The target is a bacterial RsaL-like HTH domain-containing protein.

Target sequence: MSEPKLLCESGEAALELRKRLGINQTVFWRHVGVTQSGGSRYESGRIVPAQVLWALHFVYGSEKEAQELLAQLRQPVTKETVTDEHDRTQ

Starting binder: SSKLEIAKELLEVMRETLAQLPPDPEYDRLKREIDAILAADLTAEEFIAALTRGGKVFYRARQELRRKLAAERNQ

Computed backbone of the complex, before any changes:
């Protein structure tokens, strides 16, 4: 199964990102709708659900990265392959 | 485009995904929540929090829709 390429693919990756940003644990996780205790468990090895990984991507990724994930999540919405011969205007 | 506009499009994708599946009380509740959030003119952070809150249902619905569309392609 093809999954979107994500900024963080694990709680360990999220921990590394948080350390690079220099943000405390409570603030970092609050921005993606996760409690400090939930975030601590993810950073310690609990499996991170897909929707949390998507939220990390949208909050902490670039606008380009967020657009790319959005496009991938949009793909199963239509029955027909969309022929996209022009840029989306954003 | 701004992160706020991207978040709004994501919620629209969620709603569109749910609309393509048979009626289900859980899907209907999420659709109503999404409509309310889009109408409320929230911040990007508030939109993303809604993704986390409803995202498990959305993930299931997305996988169900993908299976449905794949089965239709094979007919």
């Amino acid at each position: 199964m093809s999954e979107p390429k994500l900024l963080c693919e694990s709680g360990e990756a999220a921990l590394e990102l948080r350390k690079r940003l220099g943000i405390n644990q409570t603030v970092f996780w609050r921005h993606v709708g996760v409690t400090q205790s939930g975030g601590s468990r993810y950073e310690s090895g609990r499996i991170v659900p897909a929707q949390v990984l998507w939220a990390l991507h949208f909050v902490y990724g670039s606008e380009k990265e967020a657009q790319e994930l959005l496009a991938q999540l949009r793909q199963p919405v239509t029955k027909e392959t969309v022929t996209d011969e022009h840029d989306r205007t954003q | 485009s701004s992160k706020l506009e991207i978040a709004k499009e994501l919620l629209e994708v969620m709603r569109e995904t749910l609309a393509q599946l048979p009626p289900d009380p859980e899907y209907d509740r999420l659709k109503r929540e999404i409509d309310a959030i889009l109408a409320a003119d929230l911040t990007a952070e508030e939109f993303i929090a809604a993704l986390t809150r409803g995202g498990k249902v959305f993930y299931r619905a997305r996988q169900e829709l993908r299976r449905k569309l794949a089965a239709e392609r094979n007919q």

Every structure here, and every gain, loss or tie in binding, is computed rather than measured.

## Candidate 1

What does G55S+R62Q do to the starting binder? It is predicted to diminish binding sharply, leaving no reliable pose. Binder G55 only grazed target Q51, but R62 hydrogen-bonded to the target's Q72 backbone and lay against L73 and P76. Shorter, uncharged glutamine may not replace it, though either change could be responsible.

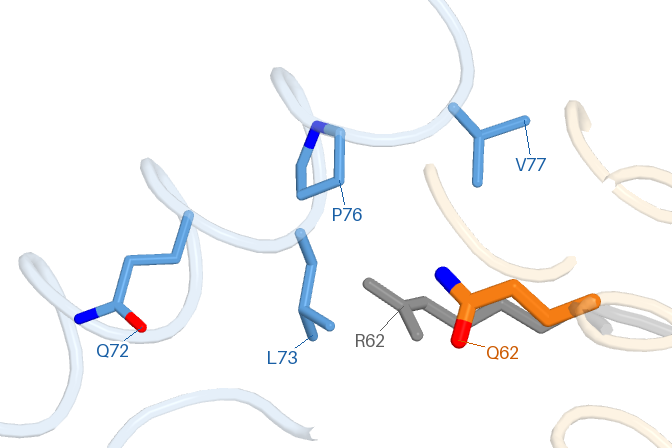
Binder R62Q near target Q72, L73 and P76, with the old side chain gray, the new one orange and target residues blue. Here and below, any dashes link polar atoms that lie close in one sampled model; the text follows the consensus of the predictions, so the two can differ.

## Candidate 2

How does the starting binder fare with E45D+F58N? The predicted effect is strongly negative, with no dependable placement. Binder E45 hardly reached target H31, whereas binder F58 packed against target W54. Small, polar asparagine is probably a weak partner for that aromatic ring.

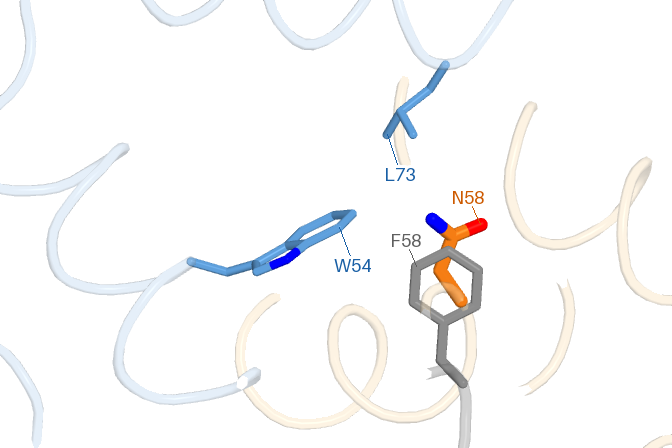
Binder F58N beside target W54 and L73.

## Candidate 3

What follows from L10K+E16R? This is a far poorer predicted binder, its position uncertain. Binder L10 rested on target F58 and L70, while E16 brushed target V77. Lysine brings charge to a hydrophobic patch, and arginine might repel nearby target R74.

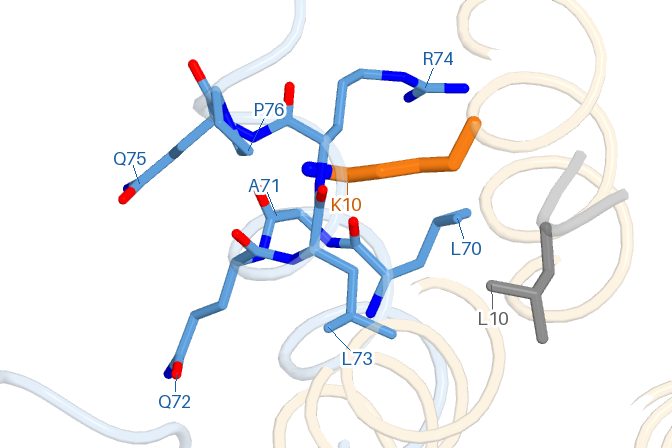
Binder L10K, overlaid on the earlier pose, near target L70, L73 and R74.

## Candidate 4

How does G54R+K56E compare with the start? It is predicted to boost binding and becomes the best design so far. Binder position 54 has no lasting target contact before or after, and 56 still skims target Q51. Elsewhere, binder E45 gains packing on target H31, while I6 loses target E63 and R62 loses P76. The contacts leave the gain unexplained, though replacing glycine may steady the helix.

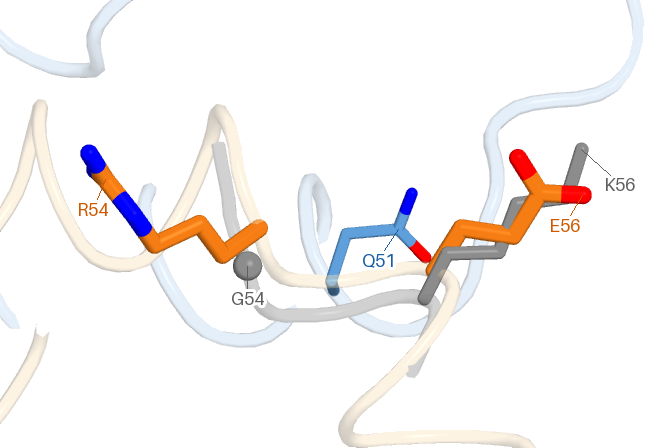
Binder G54R+K56E near target Q51.

## Candidate 5

What does L10Y+Q20L do to the best design so far? The predicted effect is neutral, so neither is kept. Binder Y10 retains target F58 and L70 and adds L73. L20 still touches target V77 but cannot make glutamine's hydrogen bond to its backbone. Target R74 switches its salt bridge from binder E9 to E16. Gains and losses may cancel.

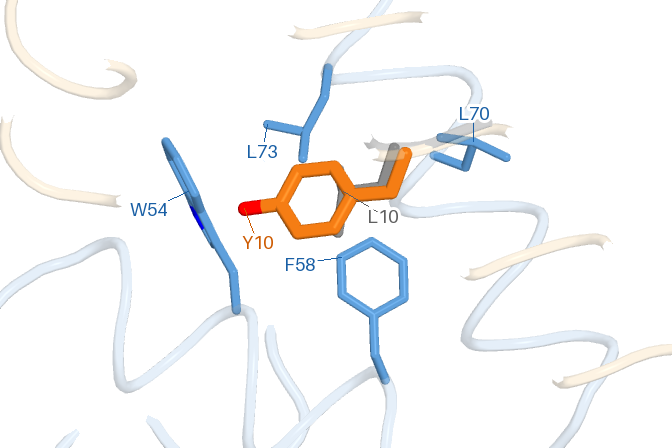
Binder L10Y among target W54, F58, L70 and L73.

## Candidate 6

What happens with E16R+R62K? The pair is computed to be highly unfavorable, with no trustworthy pose. Binder E16 lay against target V77, and R62 held the target's Q72 backbone and L73. Lysine preserves the charge but lacks arginine's broad hydrogen-bonding group. That may matter, as may the charge reversal at 16.

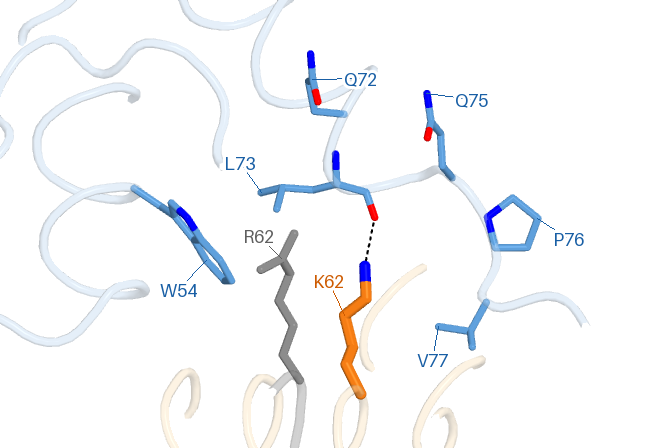
Binder R62K near target Q72, L73 and P76.

## Candidate 7

How does E16W+E45D perform? It is a poorer predicted binder. Binder W16 contacts target P76 instead of V77, and D45 preserves glutamate's hydrogen bond and packing with target H31. Binder I48 loses target A55 and F58, suggesting that bulky tryptophan or shorter aspartate shifts the fit.

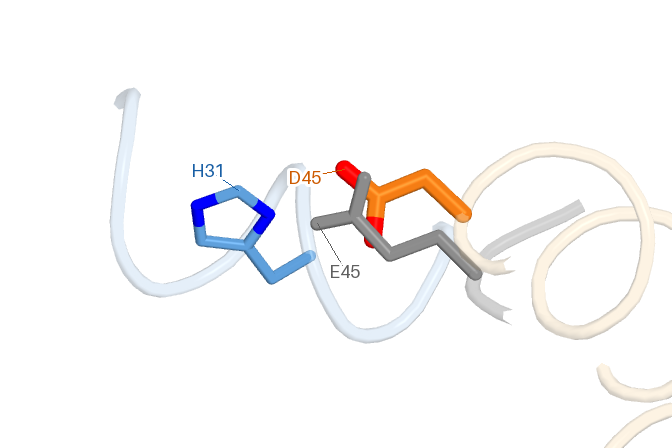
Binder E45D beside target H31.

## Candidate 8

What comes of L10Q+E16F+L65S? Together they are predicted to diminish binding greatly, and the pose becomes unreliable. Binder L10 covered target F58 and L70, E16 met V77, and L65 met P76. Making both leucines polar plausibly removes hydrophobic packing that phenylalanine cannot restore.

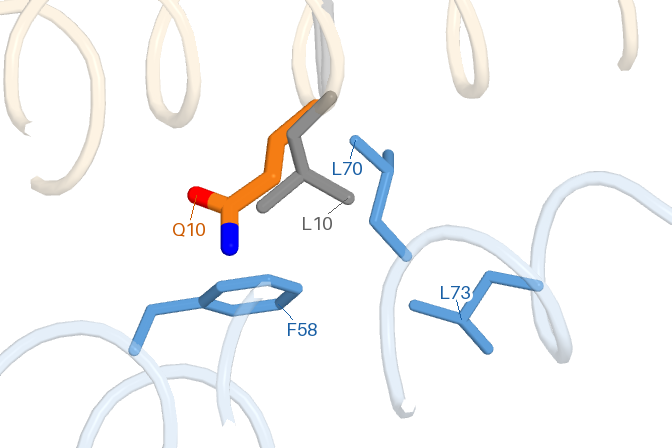
Binder L10Q, placed on the earlier pose, near target F58, L70 and L73.

## Candidate 9

What is the effect of F58L+R62I? The predicted effect is negative. Binder L58 loses phenylalanine's contact with target W54. I62 now touches that tryptophan but gives up arginine's packing on target L73 and its bond to the Q72 backbone. Hydrophobic side chains alone seem insufficient for this pair of positions.

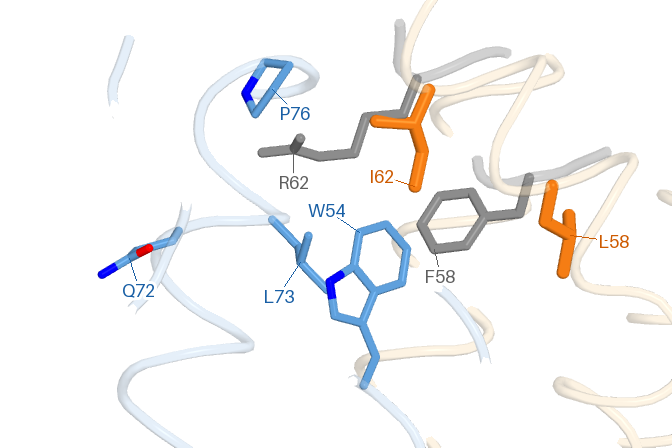
Binder F58L+R62I near target W54, Q72 and L73.

## Candidate 10

Where does T52V+G55S leave the design? Predicted binding is essentially unchanged, and neither is adopted. Lacking threonine's hydroxyl, binder V52 loses a hydrogen bond to the target's V32 backbone, and packs on V32 and A55 instead of V32 and G33. Binder S55 settles against target Q51, while I48 loses target A55 and V59. New packing may offset the losses.

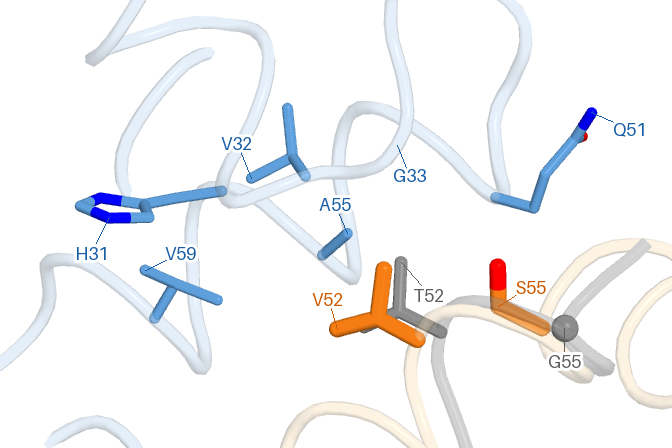
Binder T52V+G55S near target V32, G33, Q51 and A55, with the old binder overlaid on the new pose.

## Candidate 11

How does I6Q+E9L+I48Q turn out? It is computed to be very unfavorable, with no convincing placement. Binder I6 packed on target F58, A66 and Q67, and I48 on A55, F58 and V59. E9 touched target L70 and formed a salt bridge with R74. The changes put polar groups against largely nonpolar surface and remove a charge pair, any of which could hurt.

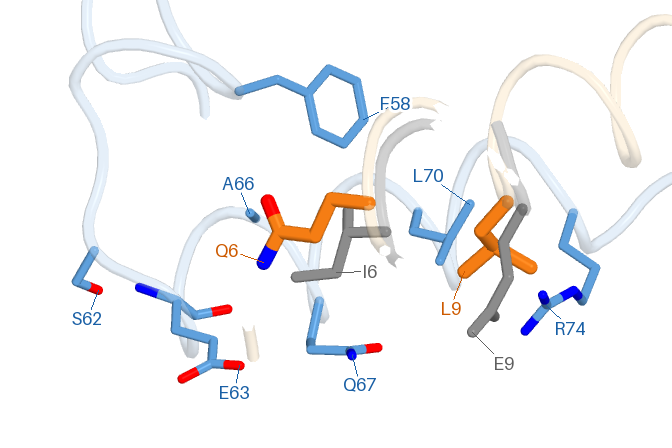
Binder I6Q+E9L, overlaid on the earlier pose, near target F58, A66, L70 and R74.

## Candidate 12

What does I6M+E16D+L65K bring? It is predicted to diminish binding. Binder M6 trades target F58 for E63, and shorter D16 no longer reaches target V77. K65 leaves target P76 to pack on V77 and bond to its backbone, which apparently does not compensate.

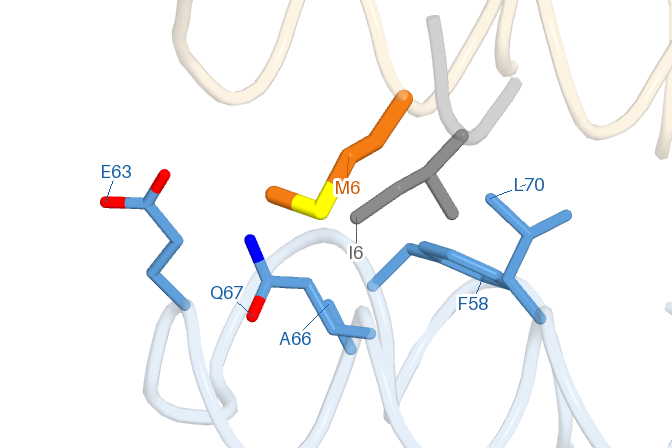
Binder I6M near target F58, E63, A66 and Q67.

## Candidate 13

How does G55S+R73K compare? It is a poorer predicted binder. Binder S55 presses on target Q51, while binder position 73 has no persistent contact either way. Binder R62 gains backbone bonds to target L73 and Q75, but T52 loses its bond to V32, E45 its packing on H31, and I48 its contact with A55. Serine may nudge the helix, though its role is not isolated.

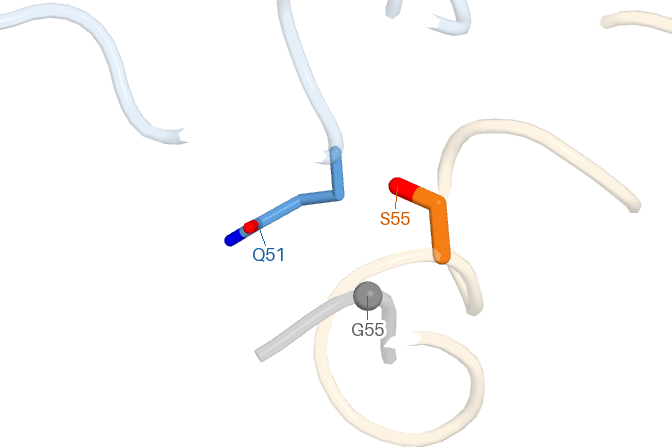
Binder G55S beside target Q51.

## Candidate 14

What results from L10F+G55S? The predicted effect is strongly negative. Binder F10 adds target L73 to leucine's partners, F58 and L70, and S55 again meets Q51. Binder I48 loses target A55 and F58, and E45 its packing on H31. Enlarging both side chains may disturb the fit, but these contacts hardly explain so large a drop.

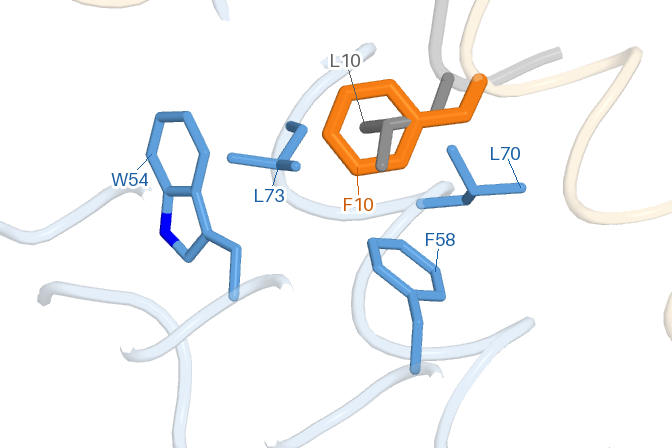
Binder L10F among target W54, F58, L70 and L73.

## Candidate 15

What happens with M14F+F47I? The pair is computed to be favorable and joins G54R+K56E in the best design so far. Neither position touches the target consistently, before or after. Binder R62 gains a bond to the target's L73 backbone, and L65 gains packing on V77. Repacking within the binder may position these residues better.

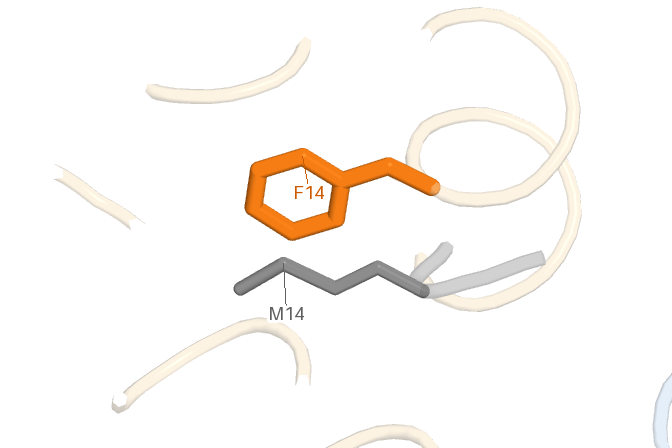
Binder M14F, with no target residue close enough to show.

## Candidate 16

How does K8R+A44P fare? It is predicted to leave binding about level and is not kept. Neither binder position makes lasting target contact in either form. Arginine conserves the charge, and proline is probably tolerated near the start of a helix.

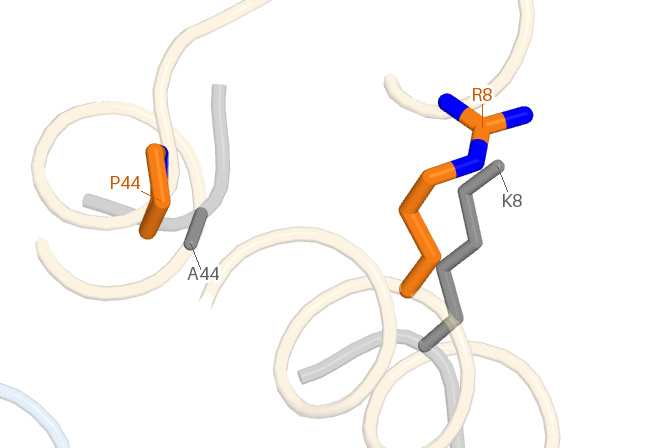
Binder K8R+A44P, with no target residue near enough to draw.

## Candidate 17

What does L10Y+L11A+E64K do? It gives a better predicted binder, and all three are kept. Binder Y10 packs on target F58 and L73, where leucine met F58 and L70. Binder positions 11 and 64 remain without steady target contact. Binder T52 loses its bond to target V32 but gains Q51, R53 gains G33, and I6 regains E63. Since L10Y+Q20L was neutral, tyrosine cannot take sole credit; neighboring alanine may give it room.

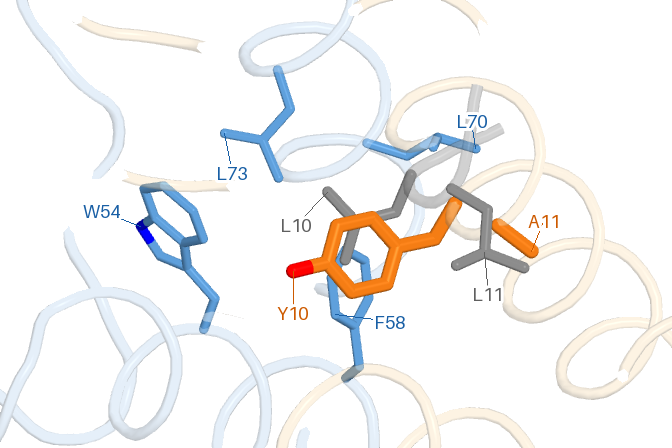
Binder L10Y+L11A near target W54, F58, L70 and L73.

## What the predictions favor

The best design overall carries L10Y+L11A+M14F+F47I+G54R+K56E+E64K. It has a confidently modelled interface and is a far better predicted binder than the start.

Final binder: SSKLEIAKEYAEVFRETLAQLPPDPEYDRLKREIDAILAADLTAEEIIAALTRRGEVFYRARQKLRRKLAAERNQ

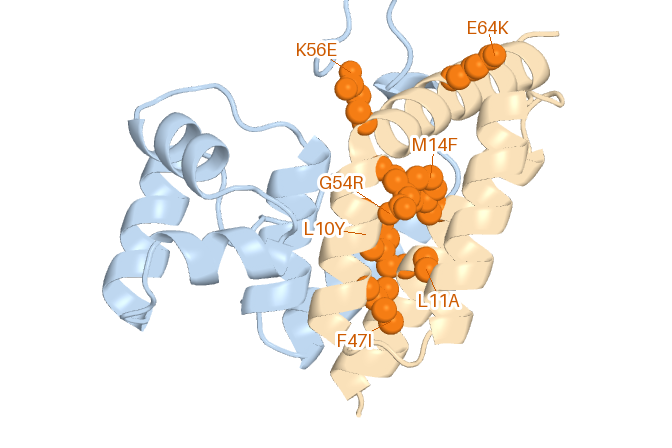
The final complex, with the target pale blue, the binder pale orange and changed side chains as orange spheres.

The predictions favor hydrophobic cover for the target's W54, A55, F58, V59, L70 and L73. The binder supplies it through branched I6 and I48, leucine or tyrosine at 10, and aromatic F58 and Y59. Polar contacts border this patch: binder K3 bonds to the backbone of target F58, V59 and G61, E9 pairs with R74, and R62 bonds to the backbone at Q72 or L73. Binder R66 and L69 cover target V77 and P76, while position 52 appears to accept threonine or valine.

The predictions discourage glutamine at binder 6, 10 or 48, lysine at 10, a smaller residue at 58, and replacing E16, R62 or L65. G55S never appears in an improvement. All these changes came in combinations, so individual blame is uncertain. Every improvement includes changes without steady target contact, suggesting that the predictions favor preserving the main contacts while adjusting the helices behind them.